Scientist: The target is a bacterial molybdopterin synthase sulfur carrier subunit: MEITVKLFAMFRVGRFAAGTYKYREGITPADIAGELKIPEREVGIVLVNSRHAKLDHRLFEGDTLSLFPLVGGG

The starting design is a 93-residue minibinder: MLYEILKQLVESPDEDETFENTVKLVLEAVLERVRNPERFARSFVSIYAALLRELPNVRRILKVREILFAVAKRQSPRIYRALREAFRRWLAQ

Predicted complex (target, then binder):
Amino acid sequence: MEITVKLFAMFRVGRFAAGTYKYREGITPADIAGELKIPEREVGIVLVNSRHAKLDHRLFEGDTLSLFPLVGGG
Amino acid sequence: MLYEILKQLVESPDEDETFENTVKLVLEAVLERVRNPERFARSFVSIYAALLRELPNVRRILKVREILFAVAKRQSPRIYRALREAFRRWLAQ
């Protein structure tokens, strides 16, 4: 199952900005964040196919996942 | 943090439609977390000014501003008014 993953702000450092990777069926944004060593508590915004989603959202073939850090008052 | 996210979105190779939709979704989430509308508005003006200084794609930066006002108008009259006042003050300088 292929998922396109986009990372923002510091999530890119030492990783990548965007890429398409193969994952097991039933994988979630939380699972992908774990593989990337991004603590779940640091994820502020999750988008799947340009829509808001939860970290436990089940992903499907061809989905695009975008992960943004917590966005505070600066 | 917000500056860096917006910079990366403006610089993204995404098509304009995807860019605009992503900006909308990010700003919706950001505005839900705003506790002080006036402080946020001043901070955003600073971010907007920095984007204009540092990035060549002025068209996309202007679109970010347009989307911000549309989201604020829909979600919060207090944030919308604070943004109008902060941008008005900044433009009058």
């Amino acid at each position: 199952m292929e998922i396109t993953v986009k990372l923002f702000a510091m999530f890119r450092v030492g990783r990548f900005a965007a890429g398409t990777y193969k994952y097991r069926e039933g994988i979630t944004p939380a699972d992908i964040a774990g593989e990337l060593k991004i603590p779940e508590r640091e994820v502020g915004i999750v988008l799947v196919n340009s829509r808001h989603a939860k970290l436990d959202h089940r992903l499907f073939e061809g989905d695009t996942l975008s992960l943004f850090p917590l966005v505070g008052g600066g | 943090m917000l500056y860096e996210i917006l910079k990366q979105l403006v610089e993204s190779p995404d098509e304009d439609e995807t860019f605009e939709n992503t900006v909308k979704l990010v700003l919706e989430a950001v505005l839900e977390r705003v506790r002080n509308p006036e402080r946020f508005a001043r901070s955003f003006v600073s971010i907007y000014a920095a984007l204009l200084r540092e990035l060549p794609n002025v068209r996309r930066i202007l679109k970010v501003r347009e989307i911000l006002f549309a989201v604020a108008k829909r979600q919060s009259p207090r944030i919308y008014r604070a943004l109008r006042e902060a941008f008005r003050r900044w433009l009058a300088q």

How does it sit?

Colleague: Its first helix lies against target F8, A9, R12, F68 and P69. Its second covers target I45, L47 and the loop from S50 to H52. These structures and all the outcomes are model predictions, untested by experiment.

Scientist: The first round changes the binder by Q8F and L25V. Q8 touches target F8 and R12 and hydrogen-bonds to A9's backbone; L25 rests on target L47 and the S50 loop. How would you categorise the pair?

Colleague: Strongly affinity-reducing, in the prediction. No reliable bound arrangement emerges, so neither change can be singled out. The start remains the working design.

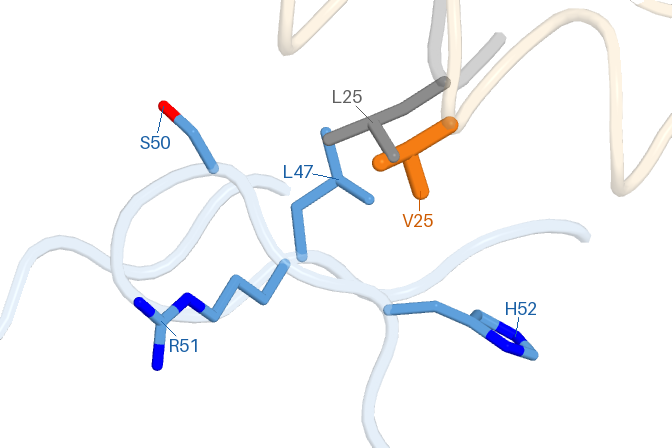
Binder L25V, with the old side chain gray, the new one orange, and target L47, S50, R51 and H52 blue. These views use one predicted model apiece and draw its polar contacts as dashes; the description keeps to bonds found in a majority of the models.

Scientist: L2 touches target V71. With L2F and Q8W, is binding tighter or looser?

Colleague: Much looser, as modelled, so both are dropped. Again the binder finds no convincing placement. An aromatic ring at position 8 may crowd the site, though L2F could contribute.

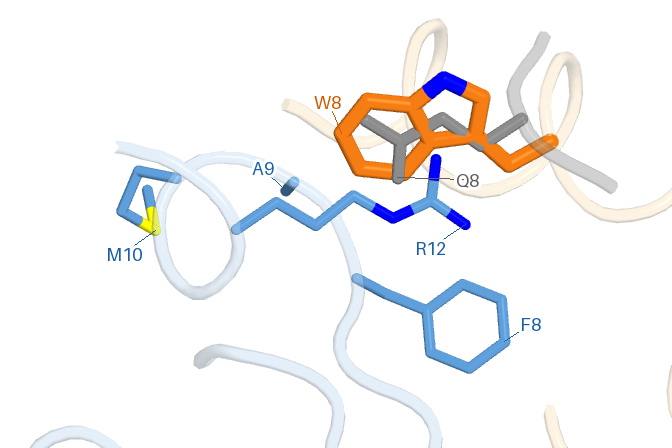
Binder Q8W near target F8, A9, M10 and R12.

Scientist: M1, at the binder's tip, touches target M10 and P69. What consequence does M1Q have?

Colleague: Essentially none for predicted binding, and M1 stays. Glutamine retains only target P69, suggesting the M10 contact matters little.

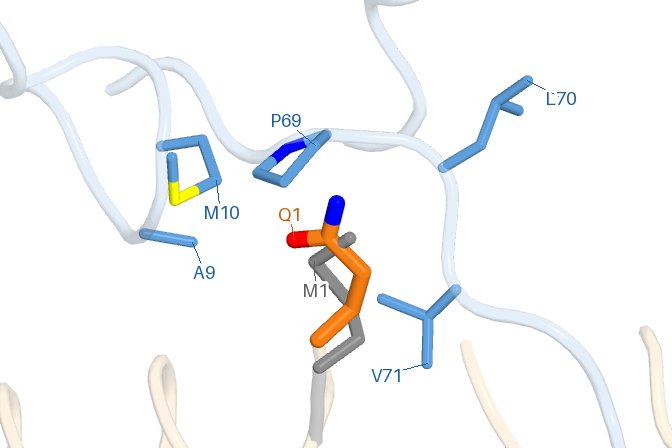
Binder M1Q near target M10, P69 and V71.

Scientist: Q8D and L25G alter the residues facing target R12 and L47. Is this a gain-of-binding variant?

Colleague: No, it is predicted neutral and is set aside. D8 adds a salt bridge to target R12. Glycine loses leucine's packing but keeps the backbone hydrogen bond to target H52, and nearby contacts shift. Gains and losses may cancel.

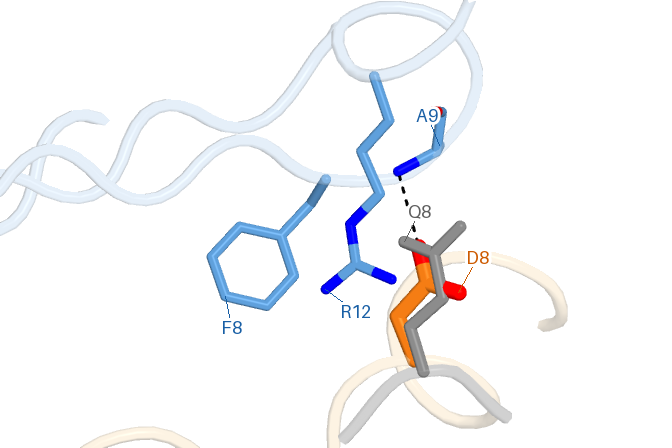
Binder Q8D near target F8, A9 and R12.

Scientist: How would you classify Q8D with N21Q? N21, in the second helix, hydrogen-bonds to the backbone of target S50.

Colleague: Affinity-enhancing, by prediction, and both enter the working design. D8 keeps glutamine's contacts and pairs with target R12, while Q21 preserves the S50 bond. The salt bridge is the visible difference, but neither change is tested alone.

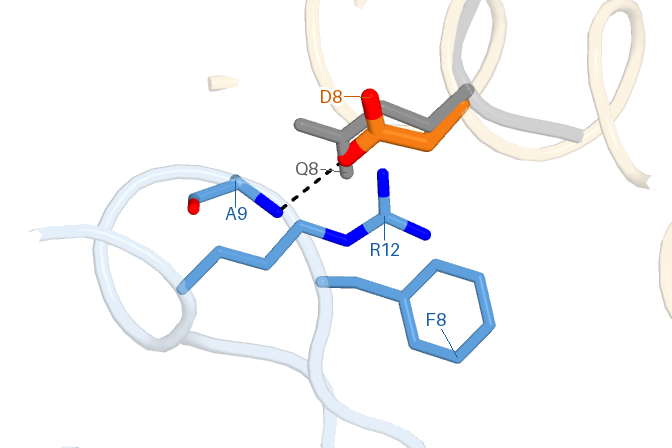
Binder Q8D beside target F8, A9 and R12.

Scientist: E54, in the third helix, has no lasting contact with the target. Does E54R tighten or loosen binding?

Colleague: Neither; computed affinity is about level, so E54 stays. Arginine also fails to engage the target, probably explaining why reversing the charge matters little.

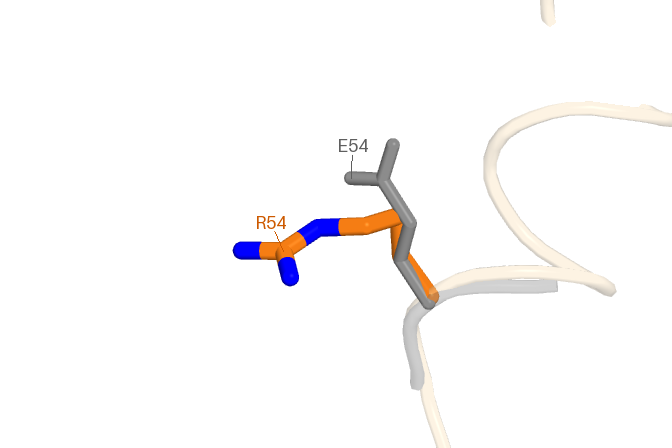
Binder E54R, with no target residue close enough to draw.

Scientist: What follows from D8Y with R39S? D8 pairs with target R12, and third-helix R39 touches target G74 and bonds to its backbone.

Colleague: Predicted binding becomes much weaker, and both are discarded. There is no dependable complex to inspect. All three aromatics at position 8 now accompany large losses, suggesting crowding, although each comes with another change.

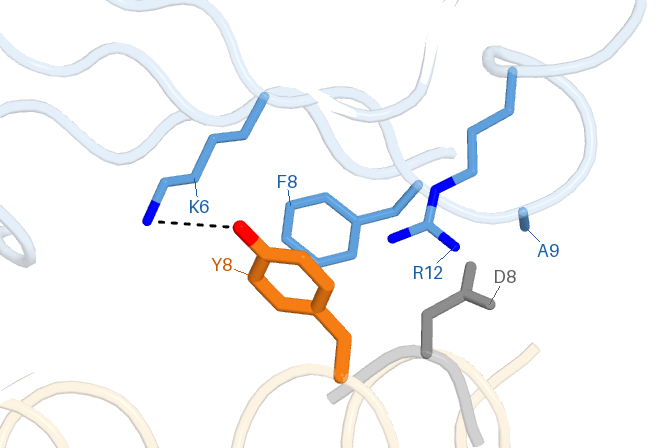
Binder D8Y near target K6, F8, A9 and R12.

Scientist: L25 lies against target L47, S50, R51 and H52. Should L25S count as a gain?

Colleague: Yes, a large predicted gain, and it joins the working design. Serine keeps the contact with target L47 and the backbone bond to H52, and adds a hydrogen bond to S50's backbone. Binder Q21 trades its S50 bond for one to target R51 and nestles against both. A small polar side chain seems to let this loop settle against the helix.

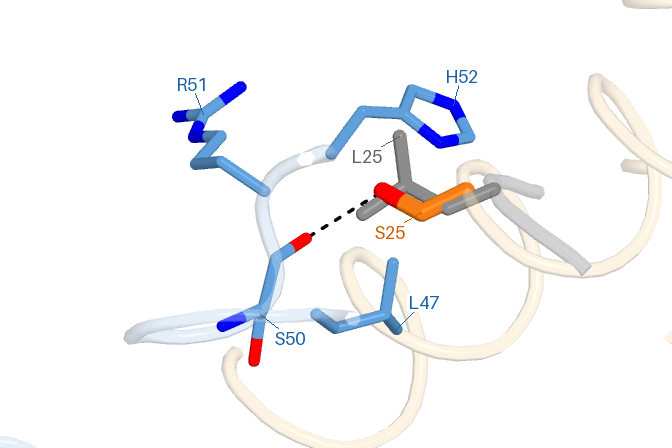
Binder L25S near target L47, S50, R51 and H52.

Scientist: M1 touches target M10 and P69, and D8 pairs with target R12. Which category fits M1E with D8Q?

Colleague: Affinity-neutral, as modelled; neither is kept. E1 disengages, and Q8 loses the salt bridge while retaining its packing and the bond to target A9. The bridge therefore looks dispensable here.

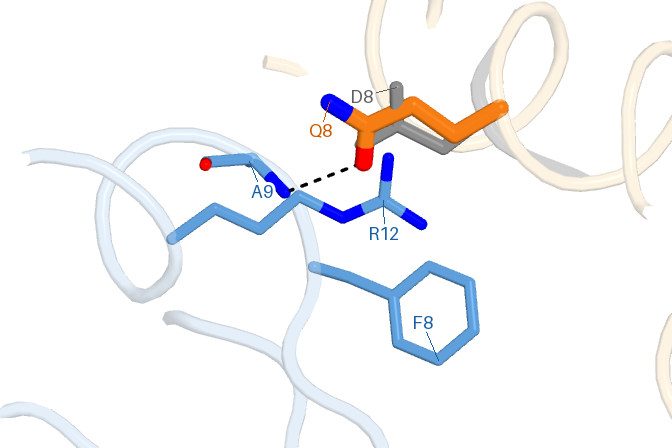
Binder D8Q near target F8, A9 and R12.

Scientist: L9 meets target F8 and F68, and A29 meets target I45. Is L9N with A29Y tighter or looser?

Colleague: Looser, by prediction, so the working design stands. N9 loses target F68, while Y29 keeps I45 and adds packing and a hydrogen bond at G44's backbone. Placing a polar group beside aromatic rings may be the cost, but tyrosine's bulk could also matter.

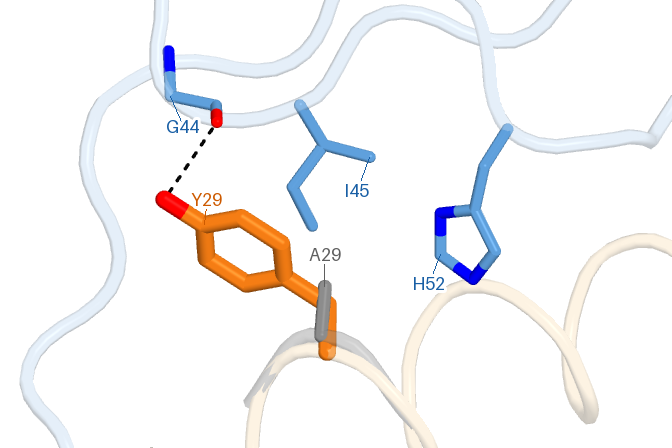
Binder A29Y near target G44, I45 and H52.

Scientist: Q21 bonds to target R51, and S25 to target S50 and H52. What does reverting both, Q21N and S25L, do?

Colleague: Modelled binding becomes far weaker, so Q21 and S25 stay. Leucine regains its broad packing, but N21 loses steady contact and binder T22 loses its bond to target S50. The hydrogen-bond network appears worth more than the packing.

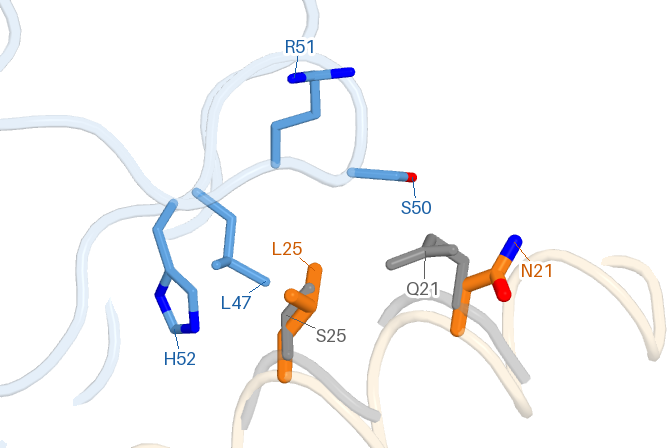
Binder S25L and Q21N near target L47, S50, R51 and H52.

Scientist: I5, in the first helix, rests on target F68 and P69. Does I5V gain binding?

Colleague: No, the prediction is neutral, and I5 remains. The shorter valine gives up target P69 but still reaches F68, which apparently suffices.

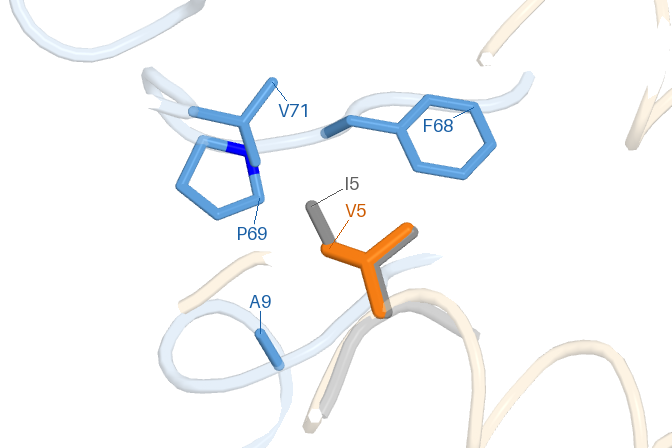
Binder I5V near target A9, F68, P69 and V71.

Scientist: How would you categorise A29I, enlarging the residue against target I45?

Colleague: Affinity-neutral in the model, so alanine stays. Isoleucine also reaches target H52, but binder S25 and E28 lose their hydrogen bonds to that histidine, plausibly an even trade.

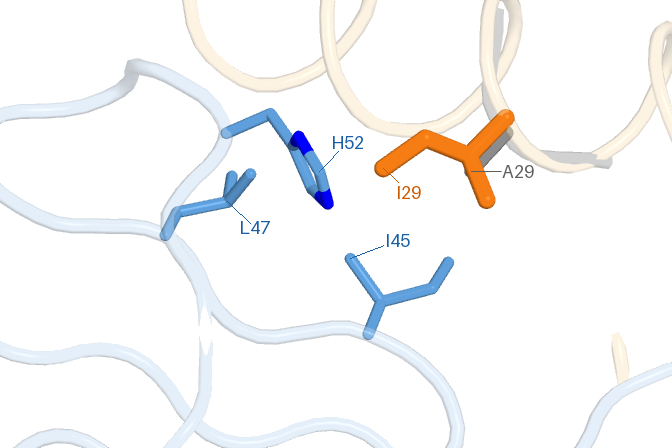
Binder A29I near target I45, L47 and H52.

Scientist: S25 touches target L47 and bonds to S50 and H52. Is S25T tighter or looser?

Colleague: Much looser, as predicted by the model, and serine stays. Threonine keeps the bond to target S50 and presses on R51 and H52. However, its backbone bond to H52 disappears, as do the bonds from binder Q21 to R51 and binder E28 to H52. The extra methyl probably disturbs a close fit.

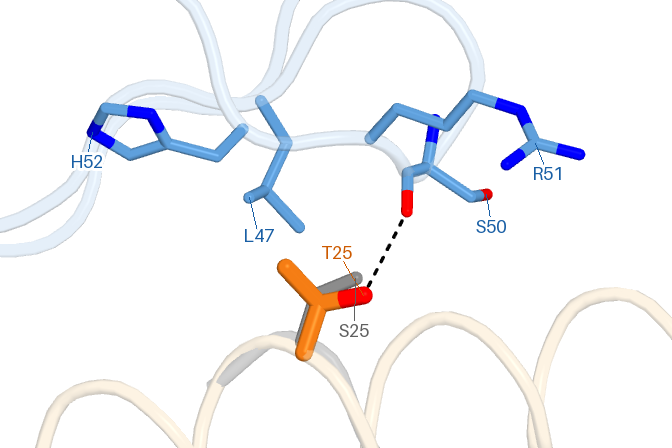
Binder S25T near target L47, S50, R51 and H52.

Scientist: D8 pairs with target R12, and V30 touches target V71. What is the effect of D8R with V30E?

Colleague: Binding is expected to be far weaker, so neither is adopted. R8 puts a positive charge near target R12 and loses the A9 bond, while E30 sets a carboxylate against nonpolar target V71. Either mismatch could be responsible.

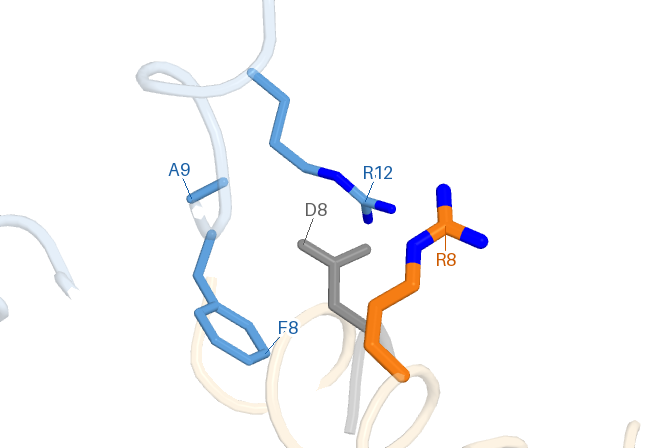
Binder D8R near target F8, A9 and R12.

Scientist: Is D8N alone a gain? It removes the charge facing target R12.

Colleague: No, computed binding is neutral, and D8 stays. Asparagine lacks the salt bridge but keeps the packing on target F8 and R12 and the A9 bond. Size and hydrogen bonding seem more important than negative charge.

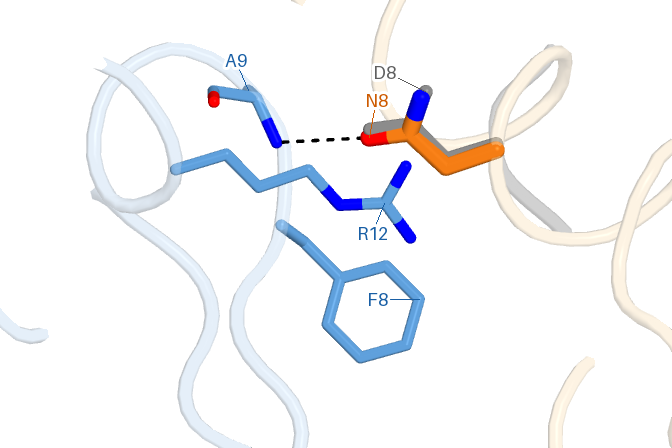
Binder D8N near target F8, A9 and R12.

Scientist: E4 only grazes target A9, and R33 bonds to target G44's backbone. Where does E4R with R33D fall?

Colleague: It is predicted affinity-neutral and is not carried forward. R4 leans on target A9, while D33 loses contact. The effects may be small or may offset each other.

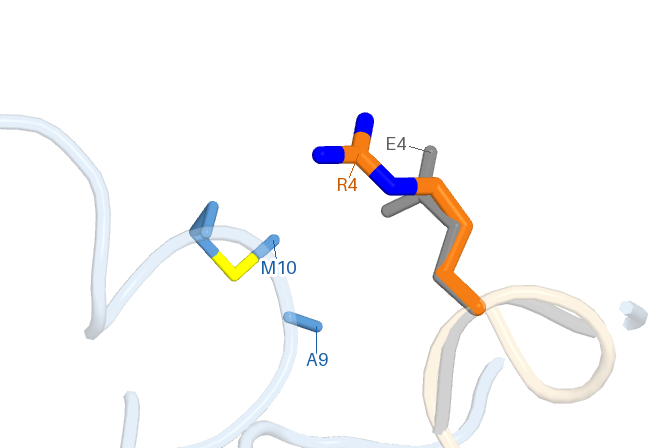
Binder E4R near target A9 and M10.

Scientist: Which design is best overall?

Colleague: The one carrying Q8D, N21Q and L25S, predicted to bind far better than the start, with a confidently modelled interface: MLYEILKDLVESPDEDETFEQTVKSVLEAVLERVRNPERFARSFVSIYAALLRELPNVRRILKVREILFAVAKRQSPRIYRALREAFRRWLAQ

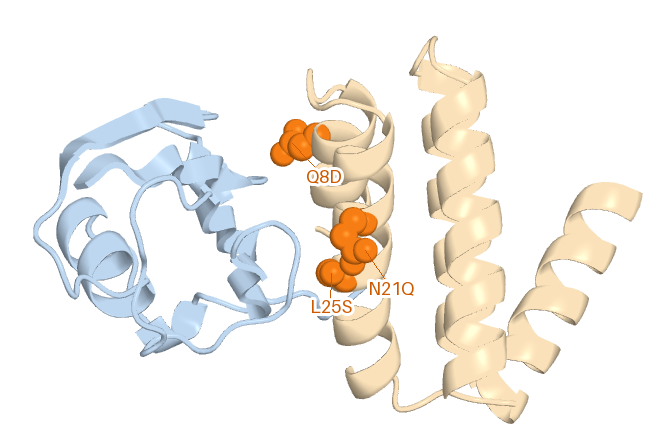
The final complex, target pale blue and binder pale orange, with the Q8D, N21Q and L25S side chains as orange spheres.

Scientist: What does this target want from a binder?

Colleague: The predictions favor a close polar fit to the target's S50 to H52 loop. Serine at binder position 25 has the clearest support, within a hydrogen-bond network involving Q21, T22 and E28. At position 8 they favor a modestly sized polar residue that bonds to target A9's backbone: aspartate, asparagine or glutamine.

Nonpolar binder residues at 2, 5, 9, 26, 29 and 30 cover target F8, I45, F68, P69 and V71. Binder D14 also pairs with target K6, though its importance is unexamined.

The predictions argue against threonine or leucine at 25. Less certainly, because the changes come in pairs, they disfavor aromatics or arginine at 8, a polar residue at 9, tyrosine at 29 and glutamate at 30.